The target is a two-component response regulator from Clostridioides difficile, or possibly one domain of it.

Target sequence: MAFRVKAHLRRLSYFSDAQNESKNLNNNEEKIISFGPYILNESRAELIKDGKSIGLSAKELKILSLFAHNQNQIISKEKLWDKVWGEDYVGFDNTIMVHIRKIREKLEDNPSKPEYILTIKGLGYKLAVKED

The site lies near the start of this chain, where a helix and a loop lead into a strand. The binder is a 120-residue nanobody.

Starting sequence: QVQLVESGGGLVQPGGSLRLSCAASGFGSNIIEESWVRQAPGEGFEWVSSILGDGTIYDGDSAKGRFTTSRDDAKNTLYLQMSNLQPEDTGVYYCATLRLIGPNRFRLSWGQGTQVTVSS

Predicted complex (target, then binder):
């Protein structure tokens, strides 16, 4: 209950600020997903962190959306590539690592010691959030 | 499919009053919050007020003392009673709903807006 009220009030306030520069309404509906203290606006490609809106690139949005829809589940590099880049996975591990780093820079308080987007050695990556 | 239709806008002289309505249809029982938001010409959106599912009302700075938000649950209609309107209140007024559609997943839906113009 409390996080819903805070997230909603923060989203509306941020919506007011962000609309000056990036309003692009399709069908007058926005898709929103939360994880831990964060809100991802999938319709606007924005991460809301500490009450501030941070823009995401198309790939960053797809990656973070995939994690947010699969919270606390390991996503293999192959699945991540397939869902984000398509069927042409031929070992583009460096590309995946670069995008994960960029997302961590936007999401984590300390990107070199991530708390949310974790590397799971030998298996892939995970968006880890505490469950209440 | 949620549909929101604002009405009640129009041309009014400074100091006048208007009552805006937002008729909602096509939704289930999962609405967390309903809000009024406005956009003045050439400006961004400004949050006006919200009403939560438990009836709690939050007013923005522009609404305090002049605007009253209410809801008729039987009609699924949100109201904004505006009084002592001034030219700076001119803009398009939207209603918005925030719905919970699954674990951590929400939908923010907007109406098309109703024009309010305050001018002599």
């Amino acid at each position: 209950m409390a996080f819903r009220v805070k997230a909603h009030l923060r989203r509306l306030s941020y919506f007011s600020d962000a609309q000056n520069e990036s309003k692009n309404l399709n069908n007058n509906e926005e898709k929103i997903i939360s994880f831990g203290p964060y809100i991802l606006n999938e319709s606007r490609a924005e991460l809301i962190k500490d009450g501030k809106s941070i823009g995401l690139s198309a790939k960053e949005l797809k990656i973070l959306s995939l994690f947010a829809h699969n919270q606390n589940q390991i996503i293999s590099k192959e699945k991540l590539w397939d869902k984000v880049w398509g069927e042409d996975y031929v070992g583009f591990d460096n590309t995946i690592m670069v995008h994960i780093r960029k997302i961590r820079e936007k999401l984590e308080d300390n990107p070199s010691k991530p708390e949310y987007i974790l590397t799971i050695k030998g298996l892939g990556y995970k968006l880890a959030v505490k469950e209440d | 499919q949620v549909q929101l239709v604002e009405s009640g806008g129009g041309l009014v002289q400074p100091g006048g009053s208007l009552r805006l309505s937002c008729a909602a249809s096509g939704f289930g029982s999962n609405i967390i919050e309903e809000s009024w938001v406005r956009q003045a010409p050439g400006e961004g959106f400004e949050w006006v007020s919200s009403i939560l599912g438990d009836g709690t009302i939050y007013d923005g700075d522009s609404a305090k003392g002049r605007f009253t938000t209410s809801r008729d649950d039987a009609k699924n209609t949100l109201y904004l009673q505006m009084s002592n309107l001034q030219p700076e209140d001119t803009g398009v007024y939207y209603c918005a709903t925030l719905r919970l559609i699954g674990p951590n997943r929400f939908r923010l839906s907007w109406g098309q807006g109703t024009q309010v113009t305050v001018s002599s």

Numbering runs sequentially along each chain, without an antibody scheme. Initially, binder Asn104, Phe106 and Leu108 in the CDR3 loop, along with framework Trp110, form backbone hydrogen bonds with target Ser34, Ile32, Glu30 and Asn28, respectively.

Each variant is built on and compared with the template, the best design so far. All structures and binding outcomes are computational estimates, and none has been measured.

## S35P and R107P

Binder Ser35 in CDR1 has no steady target contact, while Arg107 in CDR3 rests against target Glu29 and Lys31. Briefly, what do S35P and R107P do to predicted binding?

They impair it severely. No reliable bound arrangement emerges. Proline restricts the backbone and lacks an amide hydrogen, so it may disturb the fold or the strand pairing, but neither substitution can be singled out.

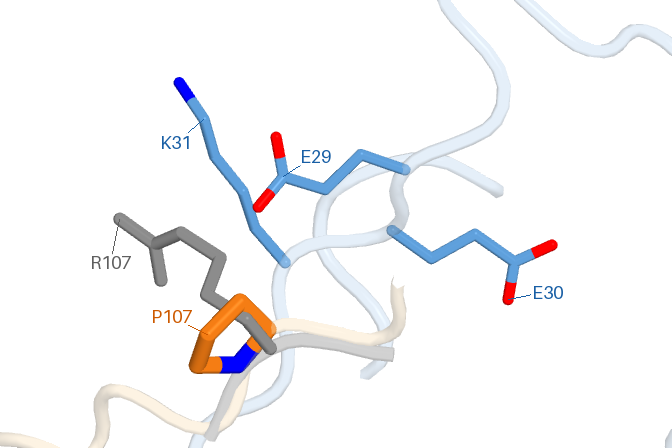
R107P is laid onto the template's pose, with the old side chain gray, the new one orange, and target Glu29, Glu30 and Lys31 blue. Only one of the repeated predictions is pictured each time, with dashes for its possible hydrogen bonds; the text goes by what most predictions agree on, which may be fewer bonds.

## E33Q and R99H

Binder Glu33 in CDR1 has no consistent partner, and Arg99 in CDR3 forms a salt bridge with target Glu29. Do E33Q and R99H raise, lower or preserve modelled binding?

They lower it. Gln33 grazes target Leu9 and Arg10, His99 holds no steady contact, and the binder shifts to meet target Phe15. Mostly neutral histidine probably cannot replace arginine's charge, although E33Q may also contribute.

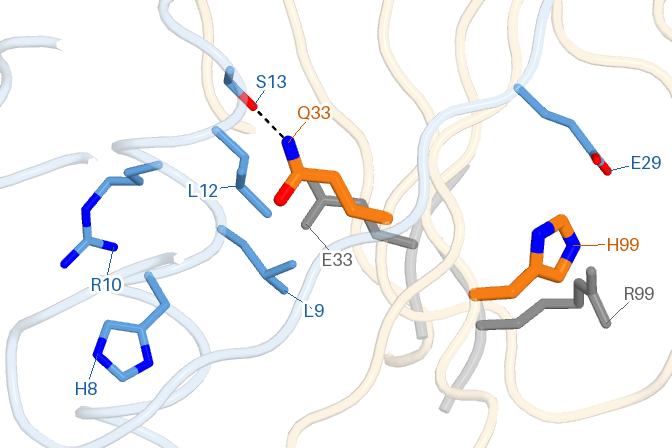
E33Q and R99H are shown with target Leu9, Arg10 and Glu29.

## L100V

Binder Leu100 in CDR3 makes no lasting target contact. Does L100V leave predicted binding intact?

Yes, essentially untouched, and the template stays. Val100 also lacks a partner, while binder Leu108 gains contact with target Phe15. Shortening a side chain that does little at the interface seems to cost little.

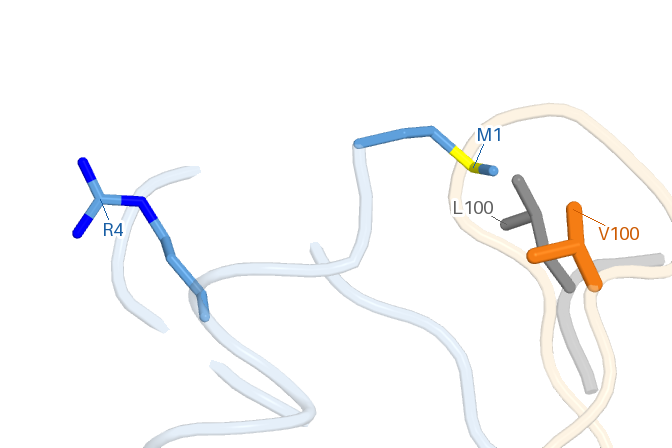
L100V is shown with target Met1 and Arg4.

## L98R and N104M

In CDR3, Leu98 has no steady partner, while Asn104 lies against target Ser34 and hydrogen-bonds to it. What do L98R and N104M do to the binder's computed affinity?

They lower it sharply, leaving no dependable model of the complex. A poorly accommodated charge at 98 or the loss of a polar side chain at 104 could be responsible.

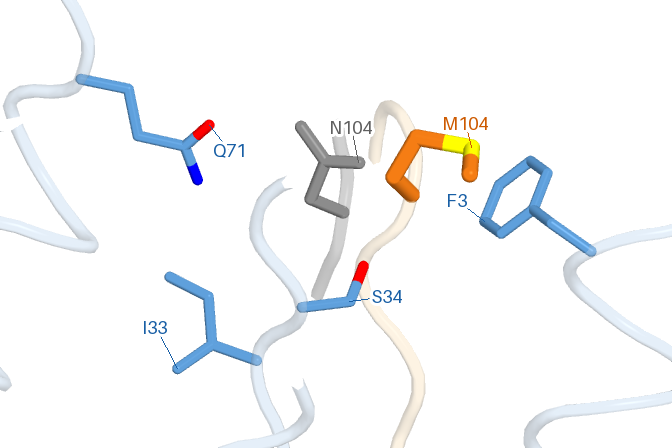
N104M is overlaid on the template's pose with target Ile33, Ser34 and Gln71.

## F106H

Binder Phe106 in CDR3 presses against target Ile32 and pairs with its backbone. Is F106H good or bad for expected binding?

Bad. His106 keeps both interactions, but the binder moves, picking up contacts with target Arg11, Tyr14 and Phe15. The smaller, more polar ring may be a poorer match for isoleucine's nonpolar surface.

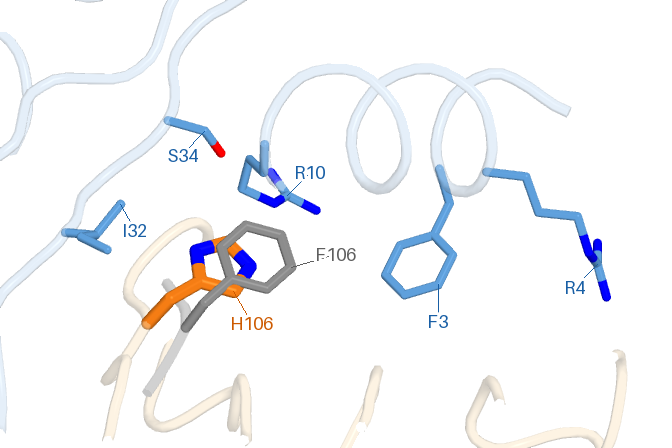
F106H is shown with target Phe3, Ile32 and Ser34.

## Y58S and L100D

Neither Tyr58 in CDR2 nor Leu100 in CDR3 steadily touches the target. Is predicted binding preserved, improved or reduced following Y58S and L100D?

Preserved, and neither is carried forward. Ser58 only brushes target Arg10, and Asp100 finds no partner. Both positions appear tolerant in this template.

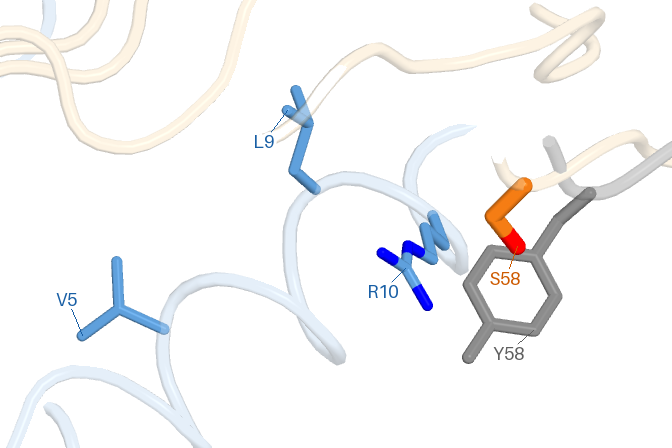
Y58S is shown with target Val5, Leu9 and Arg10.

## I101V and R105E

In CDR3, Ile101 has no regular contact, and Arg105 leans on target Ile33. In brief, how do I101V and R105E affect modelled binding?

They improve it, and this variant becomes the template. Glu105 touches target Ile33 and His69, while binder Asn104 now reaches target Met1. Glutamate may suit the neighbouring histidine better than arginine does. Val101 still lacks a partner, making R105E the likelier cause, though it is not tested alone.

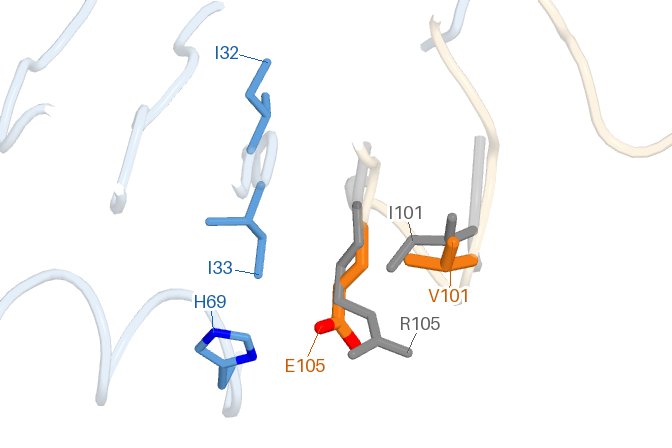
R105E and I101V are shown with target Ile32, Ile33 and His69.

## R107E

Binder Arg107 now forms a salt bridge with target Glu29 and also lies against Lys31. Does R107E raise, lower or preserve predicted binding?

It lowers it. Glu107 puts a negative charge beside target Glu29, and binder Leu108 loses its packing against target Glu30. Turning attraction into repulsion is the likely reason.

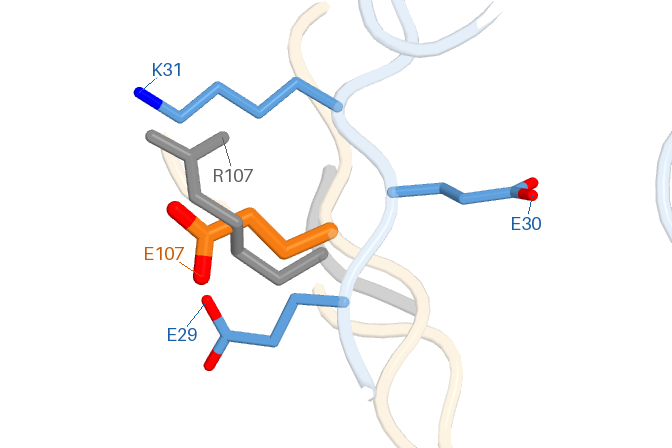
R107E is shown with target Glu29, Glu30 and Lys31.

## S50N and L98I

Binder Ser50 in CDR2 grazes target Arg10, and Leu98 now sits against Val5 and Leu9 of the target helix. Do S50N and L98I leave computed binding intact?

Yes, about unchanged, so the template stays. Ile98 keeps both helix contacts, and Asn50 meets target Lys6 as binder Leu52 leaves it. One branched hydrophobic side chain apparently stands in for another at 98.

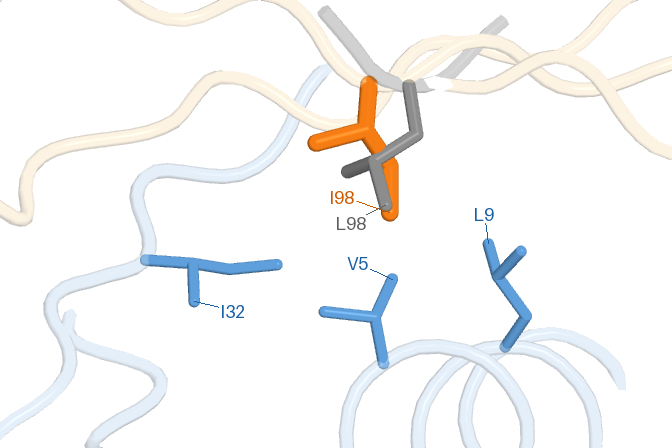
L98I is shown with target Val5, Leu9 and Ile32.

## L52R and N104L

Binder Leu52 in CDR2 rests on target Lys6, while Asn104 touches target Met1 and pairs with the Ser34 backbone. What do L52R and N104L do to predicted affinity?

They lower it. Arg52 brings a positive charge close to target Lys6. Leu104 keeps the backbone bond but packs against target Ser34 instead of Met1. Repulsion is a plausible cause, though losing asparagine may matter too.

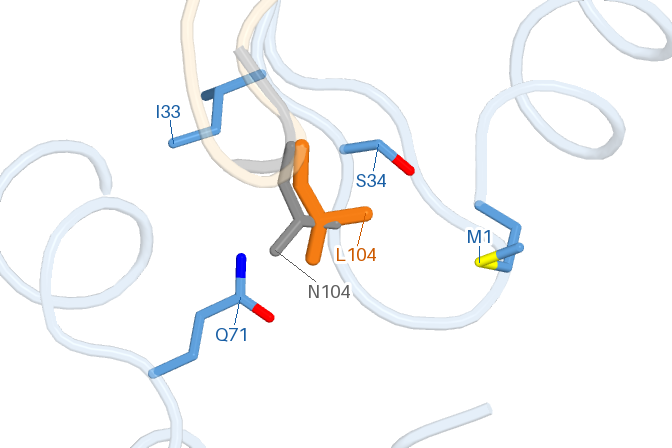
N104L is shown with target Met1, Ile33 and Ser34.

## F106R and L108I

Binder Phe106 contacts target Val5 and Ile32, and Leu108 contacts target Leu9, Glu30 and Ile32. Are F106R and L108I good or bad for modelled binding?

Bad. Both backbone bonds survive, but Arg106 loses the ring's packing, Ile108 lies against target Tyr14 and Ile32, and the shifted binder sheds other helix contacts. This nonpolar patch probably suits an aromatic ring better than a charge, although L108I may share the blame.

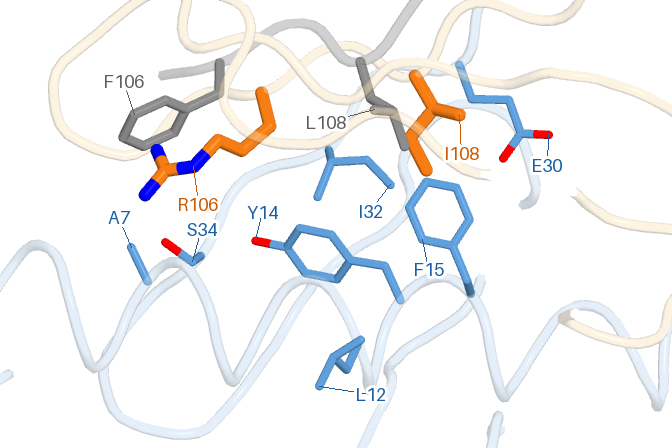
F106R and L108I are shown with target Tyr14, Glu30 and Ile32.

## L98M and N104P

Binder Leu98 touches target Val5 and Leu9, while Asn104 engages target Met1 and Ser34. Is expected binding preserved, improved or reduced following L98M and N104P?

Reduced. Met98 contacts target Leu9 and Ile32, and Pro104 meets target Ile33 while retaining the Ser34 backbone bond. The binder moves, and its Trp110 loses the backbone bond to target Asn28. Either methionine's shape or proline's rigidity could unsettle the pairing.

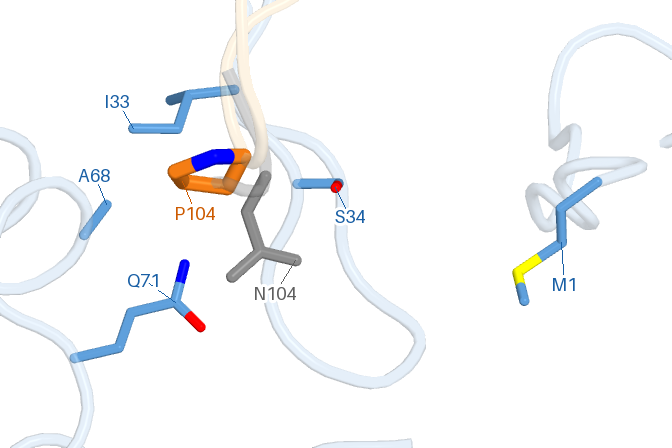
N104P is shown with target Met1, Ile33 and Ser34.

## F106Y and L108Y

Binder Phe106 and Leu108 pair with the target strand and together cover target Val5, Leu9, Glu30 and Ile32. Briefly, what do F106Y and L108Y mean for predicted binding?

They improve it, and both enter the template. Tyr106 keeps phenylalanine's contacts, whereas Tyr108 retains only its backbone bond. Binder Ser109 gains a hydrogen bond to target Glu29, which Trp110 now touches too. The segment may sit better along the strand, but neither tyrosine can take sole credit.

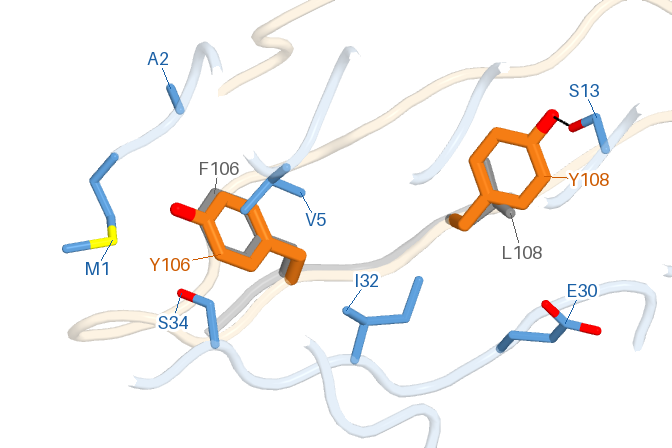
F106Y and L108Y are shown with target Val5, Glu30 and Ile32.

## R107N

Binder Arg107 forms its salt bridge with target Glu29 but also lies near positively charged target Lys31. Does R107N raise, lower or preserve computed binding?

It lowers it. Asn107 hydrogen-bonds to target Glu29, but that residue loses its salt bridges with binder positions 99 and 107 and its bond with Ser109. This network seems to outweigh any relief from repulsion.

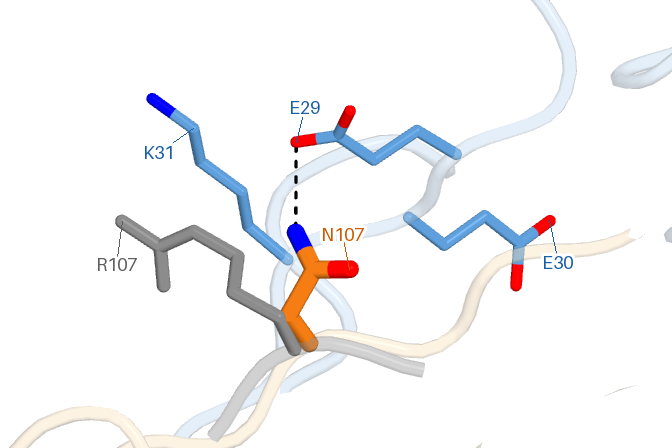
R107N is shown with target Glu29, Glu30 and Lys31.

## N104L and R107E

Binder Asn104 pairs with the backbone of target Ser34, and Arg107 contacts target Glu29 and Lys31. Do N104L and R107E leave predicted binding intact?

No, they impair it greatly, and the binder cannot be placed with confidence. Repulsion from target Glu29 probably recurs. The loss exceeds that from R107E alone, suggesting a cost for N104L, though the template has since changed.

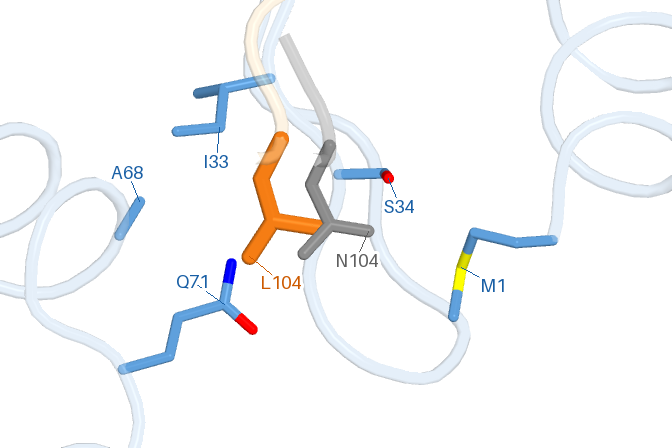
N104L is superimposed on the template's pose with target Met1, Ile33 and Ser34.

## L52S

Binder Leu52 in CDR2 now only skims target Lys6. What does L52S do to modelled affinity?

It raises it, and Ser52 joins the template. Serine lightly touches target Lys6 and Arg10. A small polar group may fit better beside these charged residues, but such faint contacts do not explain the gain.

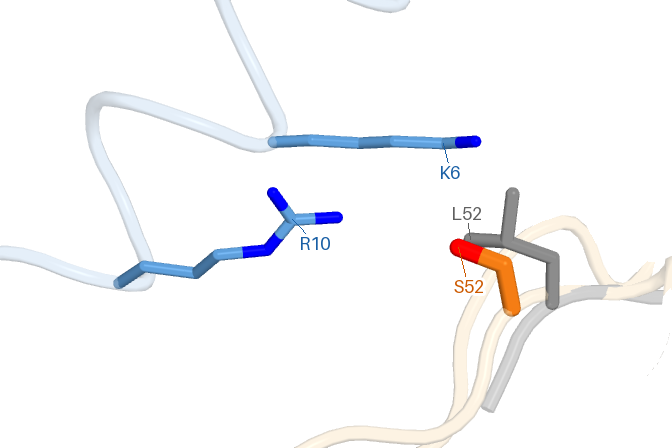
L52S is shown with target Lys6 and Arg10.

## S52L and L98N

Binder Ser52 brushes target Lys6 and Arg10, while Leu98 nestles against target Val5, Lys6 and Leu9. Are S52L and L98N good or bad for predicted binding?

Very bad. Leu52 has no steady contact, Asn98 merely grazes target Arg11, and the displaced binder loses the salt bridge from its Glu33 to target Arg10. S52L undoes the previous gain, and polar asparagine probably adds to the damage by giving up hydrophobic packing on the helix.

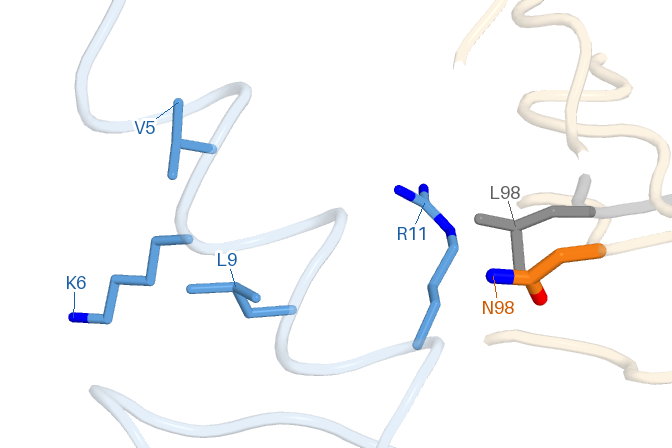
L98N is shown with target Val5, Lys6, Leu9 and Arg11.

## What this target wants

The best design carries L52S, I101V, R105E, F106Y and L108Y. It is predicted to bind far better than the starting design, with a confidently modelled interface.

Final sequence: QVQLVESGGGLVQPGGSLRLSCAASGFGSNIIEESWVRQAPGEGFEWVSSISGDGTIYDGDSAKGRFTTSRDDAKNTLYLQMSNLQPEDTGVYYCATLRLVGPNEYRYSWGQGTQVTVSS

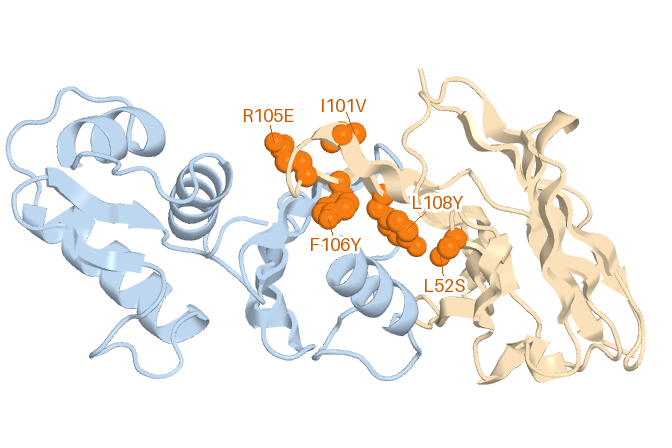
The final complex shows the target in pale blue and the binder in pale orange, with side chains that differ from the start as orange spheres.

The predictions favor backbone pairing from binder positions 104, 106, 108 and 110 to target Ser34, Ile32, Glu30 and Asn28. They also favor nonpolar cover for target Val5, Leu9 and Ile32, supplied by leucine or isoleucine at 98 and phenylalanine or tyrosine at 106. Tyrosines at 106 and 108 are supported as a pair.

Among polar contacts, they favor binder Arg99, Arg107 and Ser109 around target Glu29, Asn104 beside target Ser34, and probably Glu105 beside target His69. Near target Lys6 and Arg10, small, polar Ser52 is preferred, and binder Glu33 supplies a salt bridge. Position 100 appears tolerant.

The clearest substitutions to avoid in these models are glutamate or asparagine at 107 and histidine at 106. Proline at 35 or 107, arginine at 52 or 106, histidine at 99, arginine, asparagine or methionine at 98, and replacements of Asn104 also look unfavorable, but each is tested only alongside another substitution.